Mutating a minibinder against a cyanobacterial Uma2 family endonuclease

The target is a Uma2 family endonuclease from Cyanophyceae, possibly a single domain of it.

Target sequence: MNPQRSPHAATTQCASDYLRERLMGQVIVRVQLPITLPPDSEPEPEIAIVRLELRKDFDRHPQPEDVLFLAEVADSTLNGDRTRKAKLYAKANISEYWVLDVNKRQVLGFRRSNGDRYGEEFTLSENDSIELSTFQGIVFSTGQLFP

Starting binder: NLTLALAFVAAYAEIYDVYRKDKDDIEALEEILAKIEKLIEKIYKNGSSPFARELRRELEFFKRFIKRRLRELQ

Computed backbone of the complex, before any changes:
């Protein structure tokens, strides 16, 4: 399957638009753009939510301290996204990371990094709702992330 | 150009704050839309950095959202 064509691309667009709408005025939502993780990794997460305030990195990619939330959209990449990438983001102390499973229409969520791995993992189905850890008081419907 | 980036961020946040207070007022939304368009133009004239492009993209989304909201209220 072409990773950008059908359910993957539709989910990326749907989820990023939903997150933008719910967090408008408070963040910048980046889609498939690089972030810089120490010591020298520059992944391109499917969706990154970065803080809107103060940008000393005006000419640089966001750093871990700028990143409030990351998501990957997984069609054929689920295993790598939930293992290798989760470890990468935990080591960078990214506070919250989700894998959007396009086939199951589920969220596999990760929180509470200890600098090596995430200490909290959870699964949300379409009918679940959740608040992002950084945005208490804003409720997101899991089903609205998927087309 | 950090000083310009801070000014653009502050302007965006201010426009959103006005929207939040008057989100159902057609006249207020039309004024907000004009402010958004003016800020997009100002950023375009004064910034070609990746951050300026990202901020313009957020403002373009906000513009489309306000236009949709105006259609819903009319």

Every structure and binding effect described here is a computational prediction, and none has been measured.

Trial 1 makes G47P/E54D in the starting binder, and the calculation strongly favors it. Binder position 54, on helix 3, keeps its salt bridge with target R30, and the shorter aspartate also rests against target I28. P47 is in a loop with no lasting target contact, though proline may stiffen the approach to helix 3. Elsewhere, binder Y16 gains a hydrogen bond to the target M24 backbone, while binder R57 ends up near the like charge of target R30. Either mutation could account for the gain, and the pair becomes the reference.

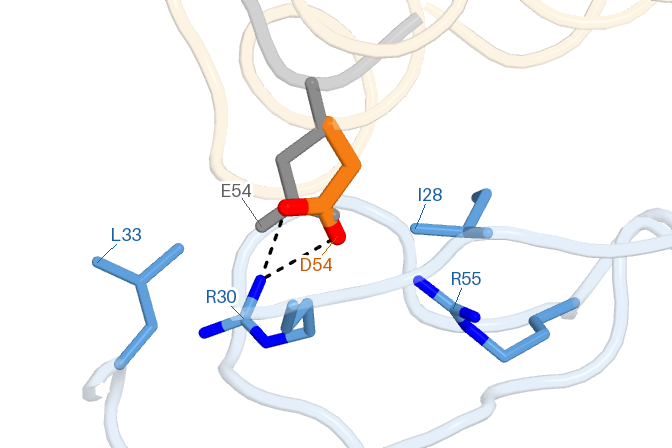
E54D beside target I28, R30, L33 and R55, with the old side chain gray, the new one orange and target residues blue. The close-ups each come from a single predicted structure, whose polar contacts are dashed; the description keeps to bonds found in a majority of the models.

Trial 2, L2F/L55I/F61W, is neither favored nor disfavored, so the reference stays. On binder helix 1, F2 lies against target L54 and F58 as leucine did. On helix 3, position 55 trades a glancing contact with target L52 for packing against target I28. W61 still covers target R20, E21 and M24 and now hydrogen bonds to target D17, suggesting room for a larger aromatic but little reward for it.

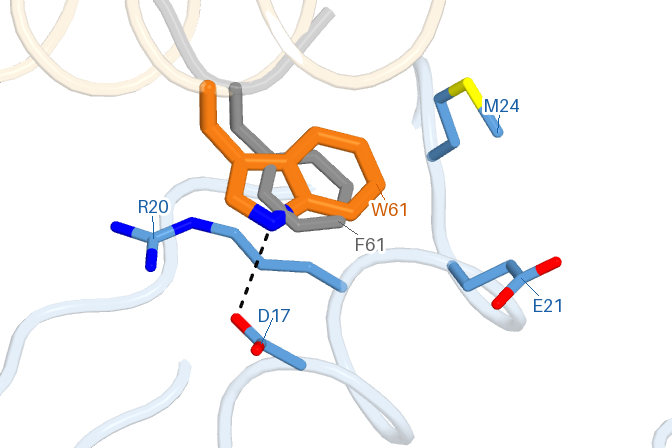
F61W with target D17, R20, E21 and M24.

In trial 3, L2E/R57V leaves the calculation indifferent. Binder E2 keeps the contacts with target L54 and F58 despite its charge. V57, on binder helix 3, removes the positive charge near target R30 and only grazes target R20. That apparent repulsion may therefore cost little, and neither mutation is kept.

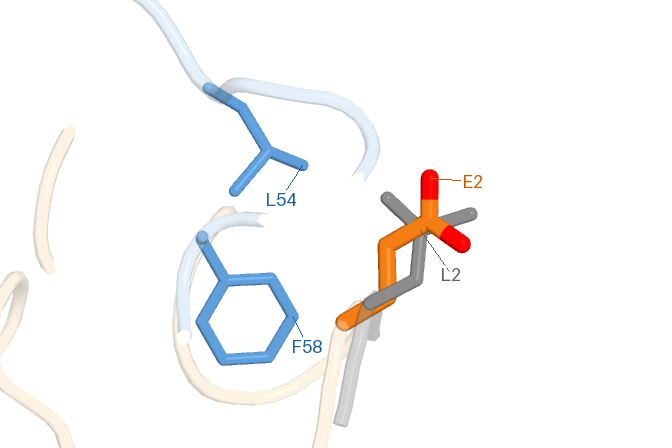
L2E next to target L54 and F58.

Trial 4 tries L2M/D54P/R68H, which is heavily disfavored. The variant has no reliable placement on the target, so only the old contacts can guide us. Binder D54 paired with target R30, and binder R68, further along helix 3, paired with target E21. Proline removes the acid and can distort the helix, making it a likelier culprit than the mild L2M, although histidine is also a poor substitute for arginine's charge.

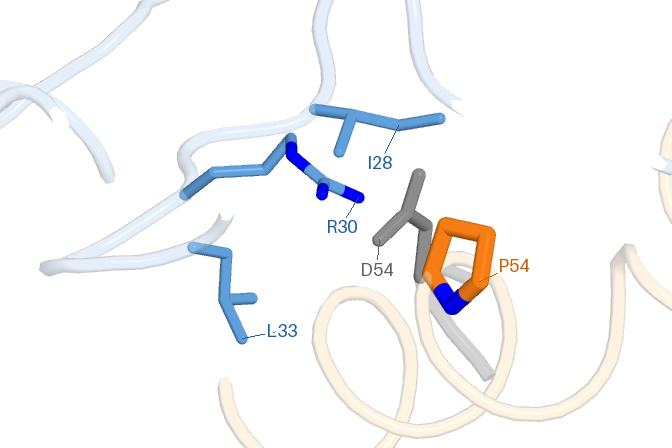
D54P laid onto the reference pose, with target I28, R30 and L33.

Y12H/F51H/E58T, in trial 5, is also disfavored by a wide margin. Binder E58, on helix 3, formed a salt bridge with target R20, lay against target I28 and hydrogen bonded to the target V29 backbone. Short, neutral threonine only brushes R20 and V29. The binder shifts, and H12 on helix 1 bonds to the backbone of target V27 instead of G25, losing tyrosine's contact with target L52. Binder H51, early in helix 3, leaves target I28 and R55 but bonds to the target F58 backbone. The new bonds evidently do not repay the losses.

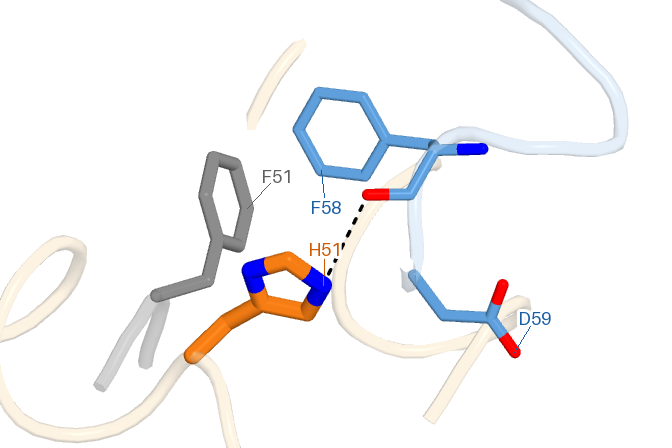
F51H with target F58 and D59, the old binder laid onto the new pose.

Trial 6 introduces P50H/E58Y, and the calculation strongly disfavors it. Binder Y58 lies against target R20, I28 and V29 and retains the backbone hydrogen bond, but it cannot form the salt bridge. At the start of binder helix 3, P50 rested against target D59 and R60, whereas histidine just skims target L33 and H61. The pose moves, pulling binder L2 and L6 off target L54. Filling the space at binder position 58 seems no replacement for its charge, though P50H may share the blame.

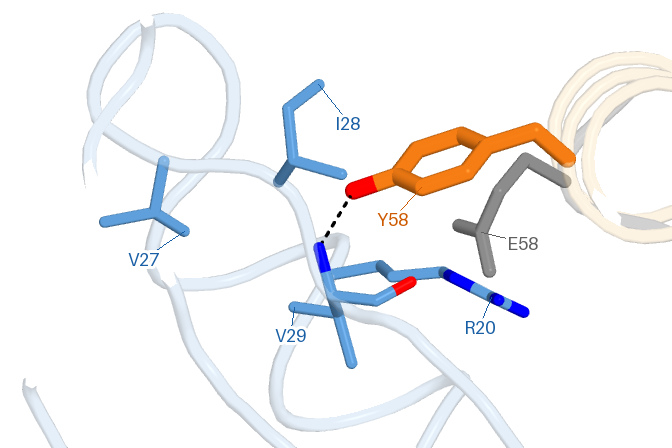
E58Y with target R20, V27, I28 and V29, the old binder laid onto the new pose.

With Y12L/E58A/F61L, trial 7 is sharply disfavored and yields no trustworthy pose. Leucine at binder position 12 cannot make tyrosine's hydrogen bond to the target G25 backbone, and alanine at 58 cannot pair with target R20. Binder L61 also lacks the broad ring that covered target D17, R20, E21 and M24. Any of these losses could matter.

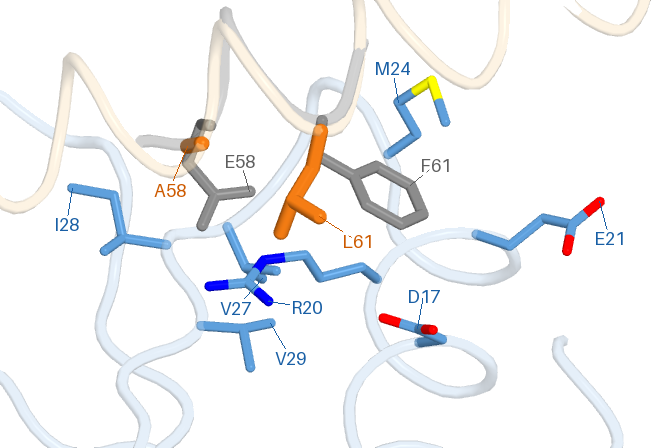
E58A and F61L laid onto the reference pose, with target D17, R20, E21, M24, I28 and V29.

Trial 8, L2K/L6M, comes out even in the calculation and is not carried forward. On binder helix 1, K2 still touches target L54 and F58, and M6 still touches target L54. Both new side chains have long nonpolar stretches, which can plausibly do leucine's job here.

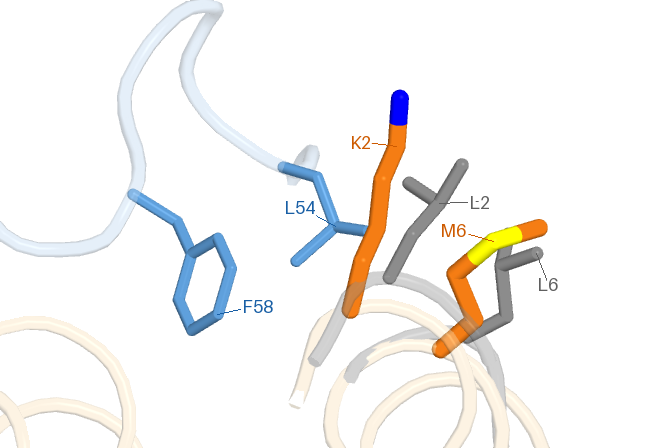
L2K and L6M beside target L54 and F58.

The calculation heavily disfavors S49F/F61L in trial 9, and the binder's position becomes uncertain. Binder S49, in the loop before helix 3, made only light contact with target F58 and D59, and a phenyl ring might crowd that spot. F61L again takes the aromatic away from the target helix around R20. Both variants carrying it fare badly, which is suggestive, but it never appears alone.

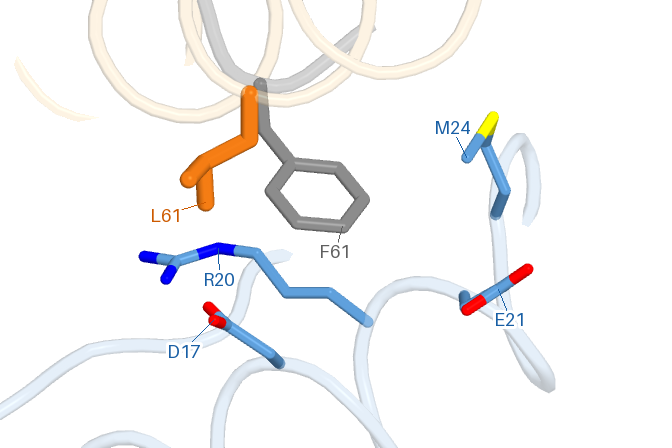
F61L laid onto the reference pose, with target D17, R20, E21 and M24.

Trial 10 pairs Y12Q/F51L and is strongly disfavored, with no dependable complex to inspect. In the reference, binder Y12 combines its hydrogen bond with packing against target G25 and L52, and binder F51 sits against target I28, R55 and F58. Glutamine can donate a hydrogen bond but has no ring, and leucine keeps the greasy character in a different shape. Their effects cannot be separated here.

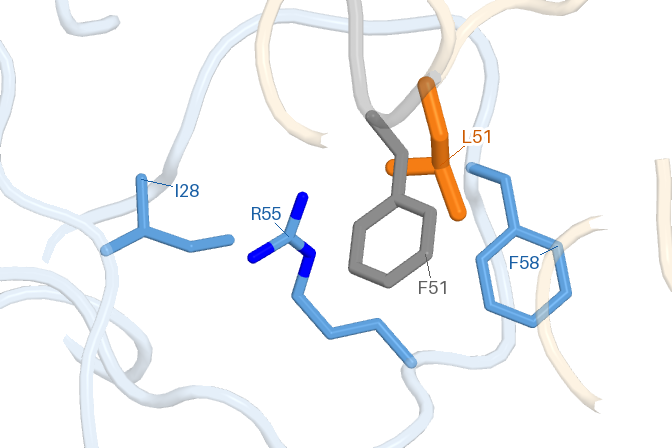
F51L laid onto the reference pose, with target I28, R55 and F58.

For trial 11 the mutations are R57Q/E58A, and the result is again strongly disfavored. Binder Q57 sheds the like charge near target R30 and lightly touches target L33. Binder A58 loses the salt bridge to target R20 and the bond to the target V29 backbone, hardly reaching target I28. Since replacing R57 was tolerated in trial 3, losing the glutamate is the likely cause.

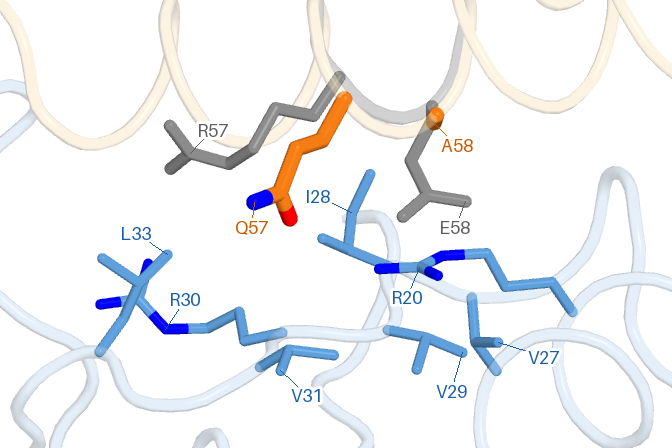
R57Q and E58A with target R20, I28, V29, R30 and L33.

Trial 12 makes A5M/A13K, which the calculation favors. Both positions are on binder helix 1, where A5 scarcely reached target L54 and A13 had no consistent contact. Methionine now lies against target L54 and F58, and lysine reaches target L52, presumably using its hydrocarbon stem. Longer side chains appear to cover more of this hydrophobic loop surface. The pair joins the reference.

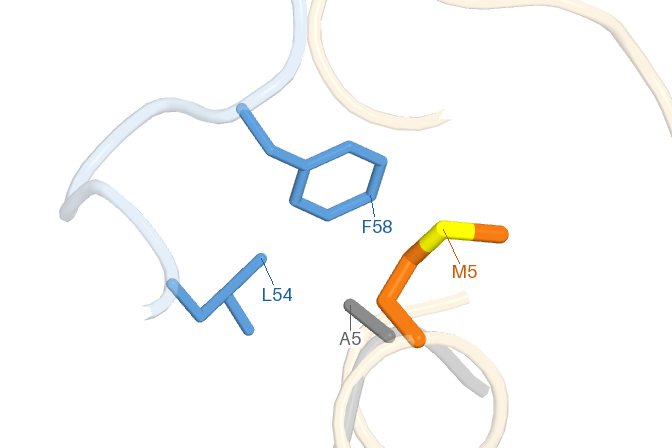
A5M against target L54 and F58.

Y16A/P50I/F51A is favored in trial 13 and becomes the new reference. Binder I50 makes a backbone hydrogen bond to target D59 and lies against target R60 and H61. Unlike proline, isoleucine has a backbone NH, which may help. Binder A51 gives up most of phenylalanine's contacts but still touches target F58. On helix 1, A16 loses tyrosine's bond to the target M24 backbone, and the binder's own R20 now bonds there. The salt bridge from binder R68 to target E21 also disappears. The contacts only partly explain the gain, but neither removed ring is essential in this combination, which points toward Y12Q as the problem in trial 10.

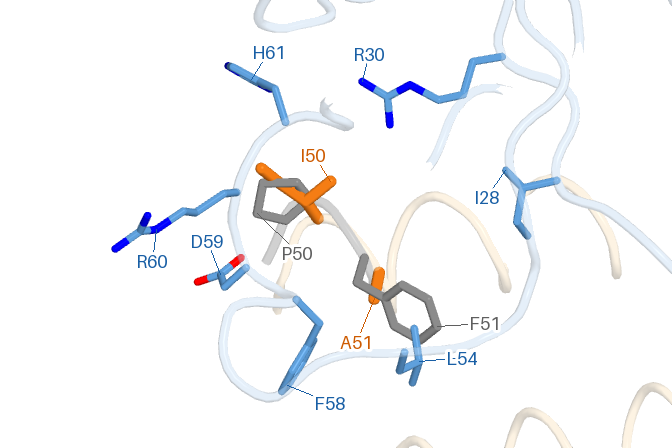
P50I and F51A with target I28, R30, L54, F58, D59, R60 and H61.

Trial 14, V9I/V18L/R57V, makes no real difference to the calculation, so the reference holds. On binder helix 1, I9 keeps target L52 but loses target L54, and position 18 stays clear of the target. Binder V57 once more removes the charge near target R30 without an evident benefit.

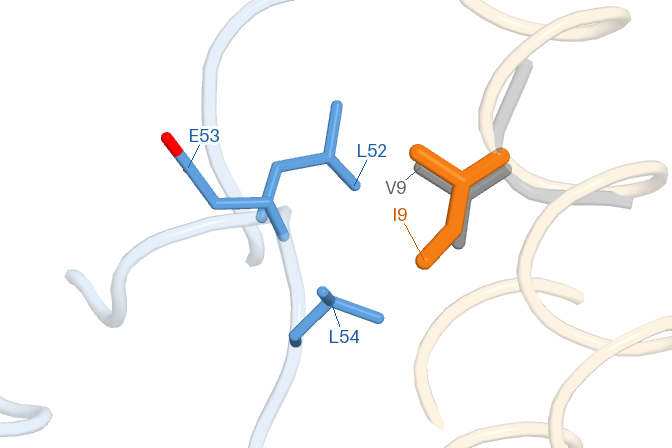
V9I near target L52, E53 and L54.

In trial 15, A11G/K42E/F62M is neither favored nor disfavored and is set aside. Binder positions 11 and 42, on helices 1 and 2, make no regular contact with the target. On helix 3, M62 rests against target M24 as phenylalanine did, so a nonpolar side chain without a ring seems sufficient there.

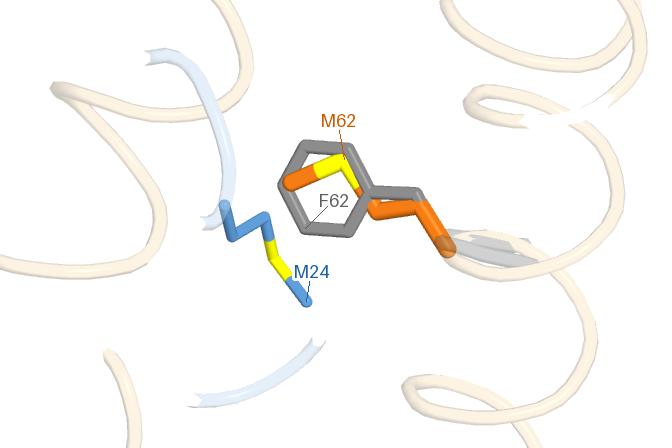
F62M beside target M24.

The calculation is unmoved by L6K/V9I in trial 16, and the reference is unchanged. Binder K6 keeps only a faint contact with target L54, while I9 this time touches both target L52 and L54. Binder A51 also reaches target L54, so neighboring contacts may cushion the loss at position 6.

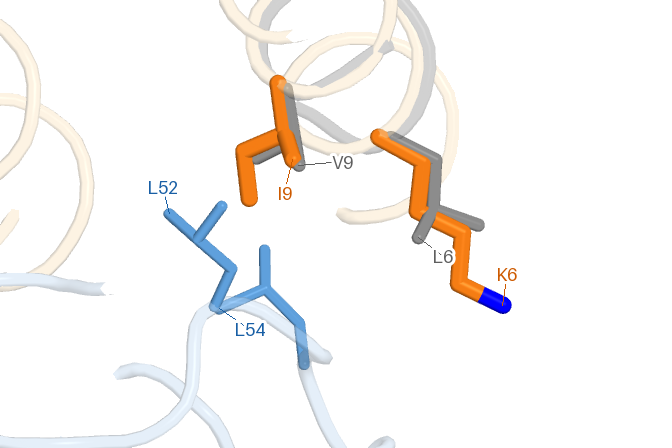
L6K and V9I with target L52 and L54.

Trial 17 combines V9I/F62M/F65S with a neutral result, and is not kept either. Binder I9 touches target L52 but not L54, and M62 again meets target M24. On helix 3, binder F65 had lain across target E21 and M24, whereas serine hydrogen bonds to E21. Binder Y19 also bonds to E21 and joins binder A16 against M24, perhaps compensating for the missing ring.

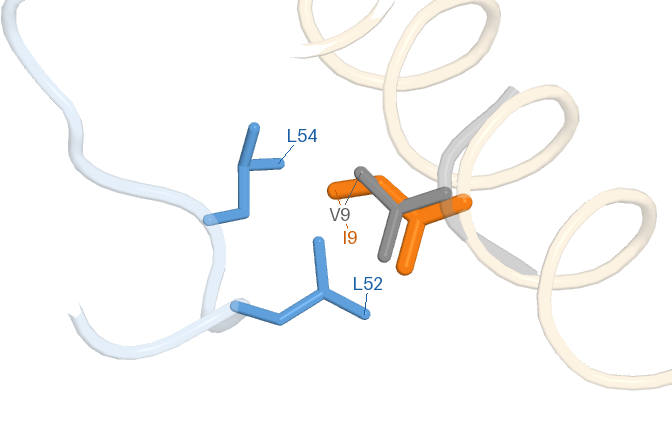
V9I alongside target L52 and L54.

L2I/E58F, in trial 18, is disfavored by a large margin. Binder I2 keeps target L54 and F58 but lets go of target R55 and K56. The new phenylalanine at binder position 58 touches target I28, but cannot pair with target R20 or hydrogen bond to the target V29 backbone. Binder I50 also loses its bond to target D59. Given the earlier tolerance at position 2, the missing glutamate is the stronger suspect.

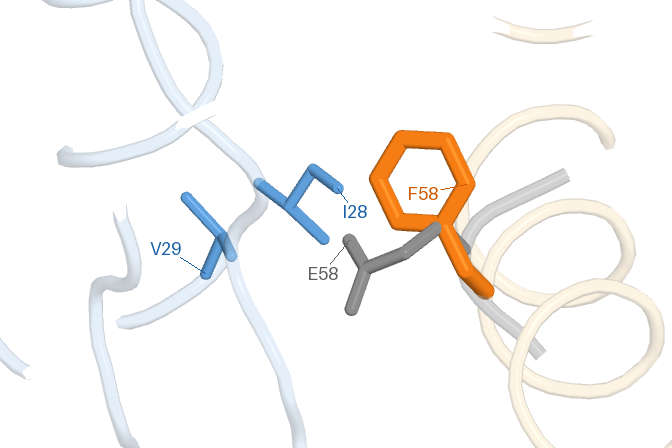
E58F with target I28 and V29, the old binder laid onto the new pose.

Trial 19 makes L2R/F61R, which the calculation disfavors. Binder R2 holds target L54 and F58 while losing target R55 and K56. Binder R61 gains a salt bridge with target D17, but puts positive charge beside target R20 and no longer covers target E21 and M24. A neutral aromatic probably suits this patch of mixed charges better, though L2R may contribute.

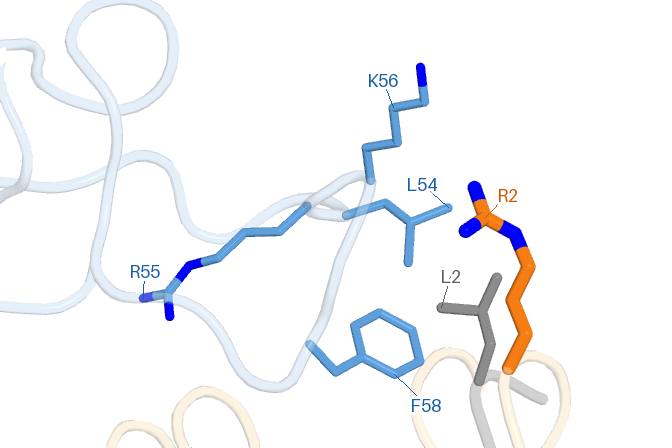
L2R with target L54, R55, K56 and F58.

The best design overall is the reference from trial 13, carrying A5M/A13K/Y16A/G47P/P50I/F51A/E54D. The calculation strongly favors it over the start and models its interface with confidence.

Final binder: NLTLMLAFVAAYKEIADVYRKDKDDIEALEEILAKIEKLIEKIYKNPSSIAARDLRRELEFFKRFIKRRLRELQ

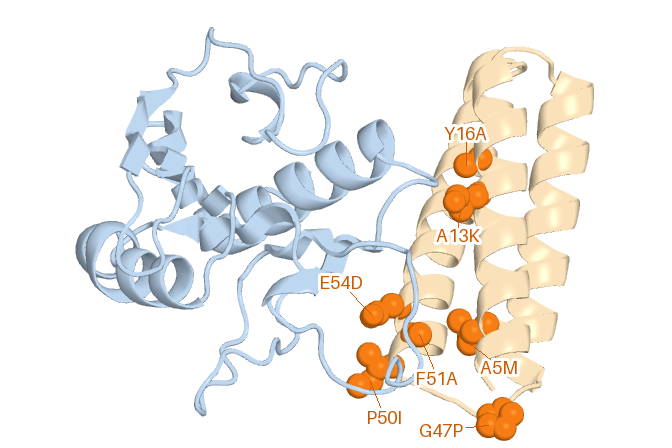
The final complex, with the target pale blue, the binder pale orange and side chains that differ from the start as orange spheres.

The predictions most consistently favor glutamate at binder position 58, where it meets target R20, I28 and the V29 backbone. They also favor a large aromatic at binder 61 over the target helix, tyrosine at binder 12 against target G25 and L52, and aspartate at binder 54 facing target R30. Around the target loop from L52 to H61, the preferred designs have long side chains at binder 5 and 13, and isoleucine at 50 with alanine at 51. All of these preferences are inferred from combined mutations.

Binder positions 2, 6, 9, 57, 62 and 65 tolerate some variation without a predicted gain. The changes to avoid, on these predictions, are replacing binder E58 or Y12, putting leucine or arginine at 61, placing proline at 54, and possibly adding bulk at 49.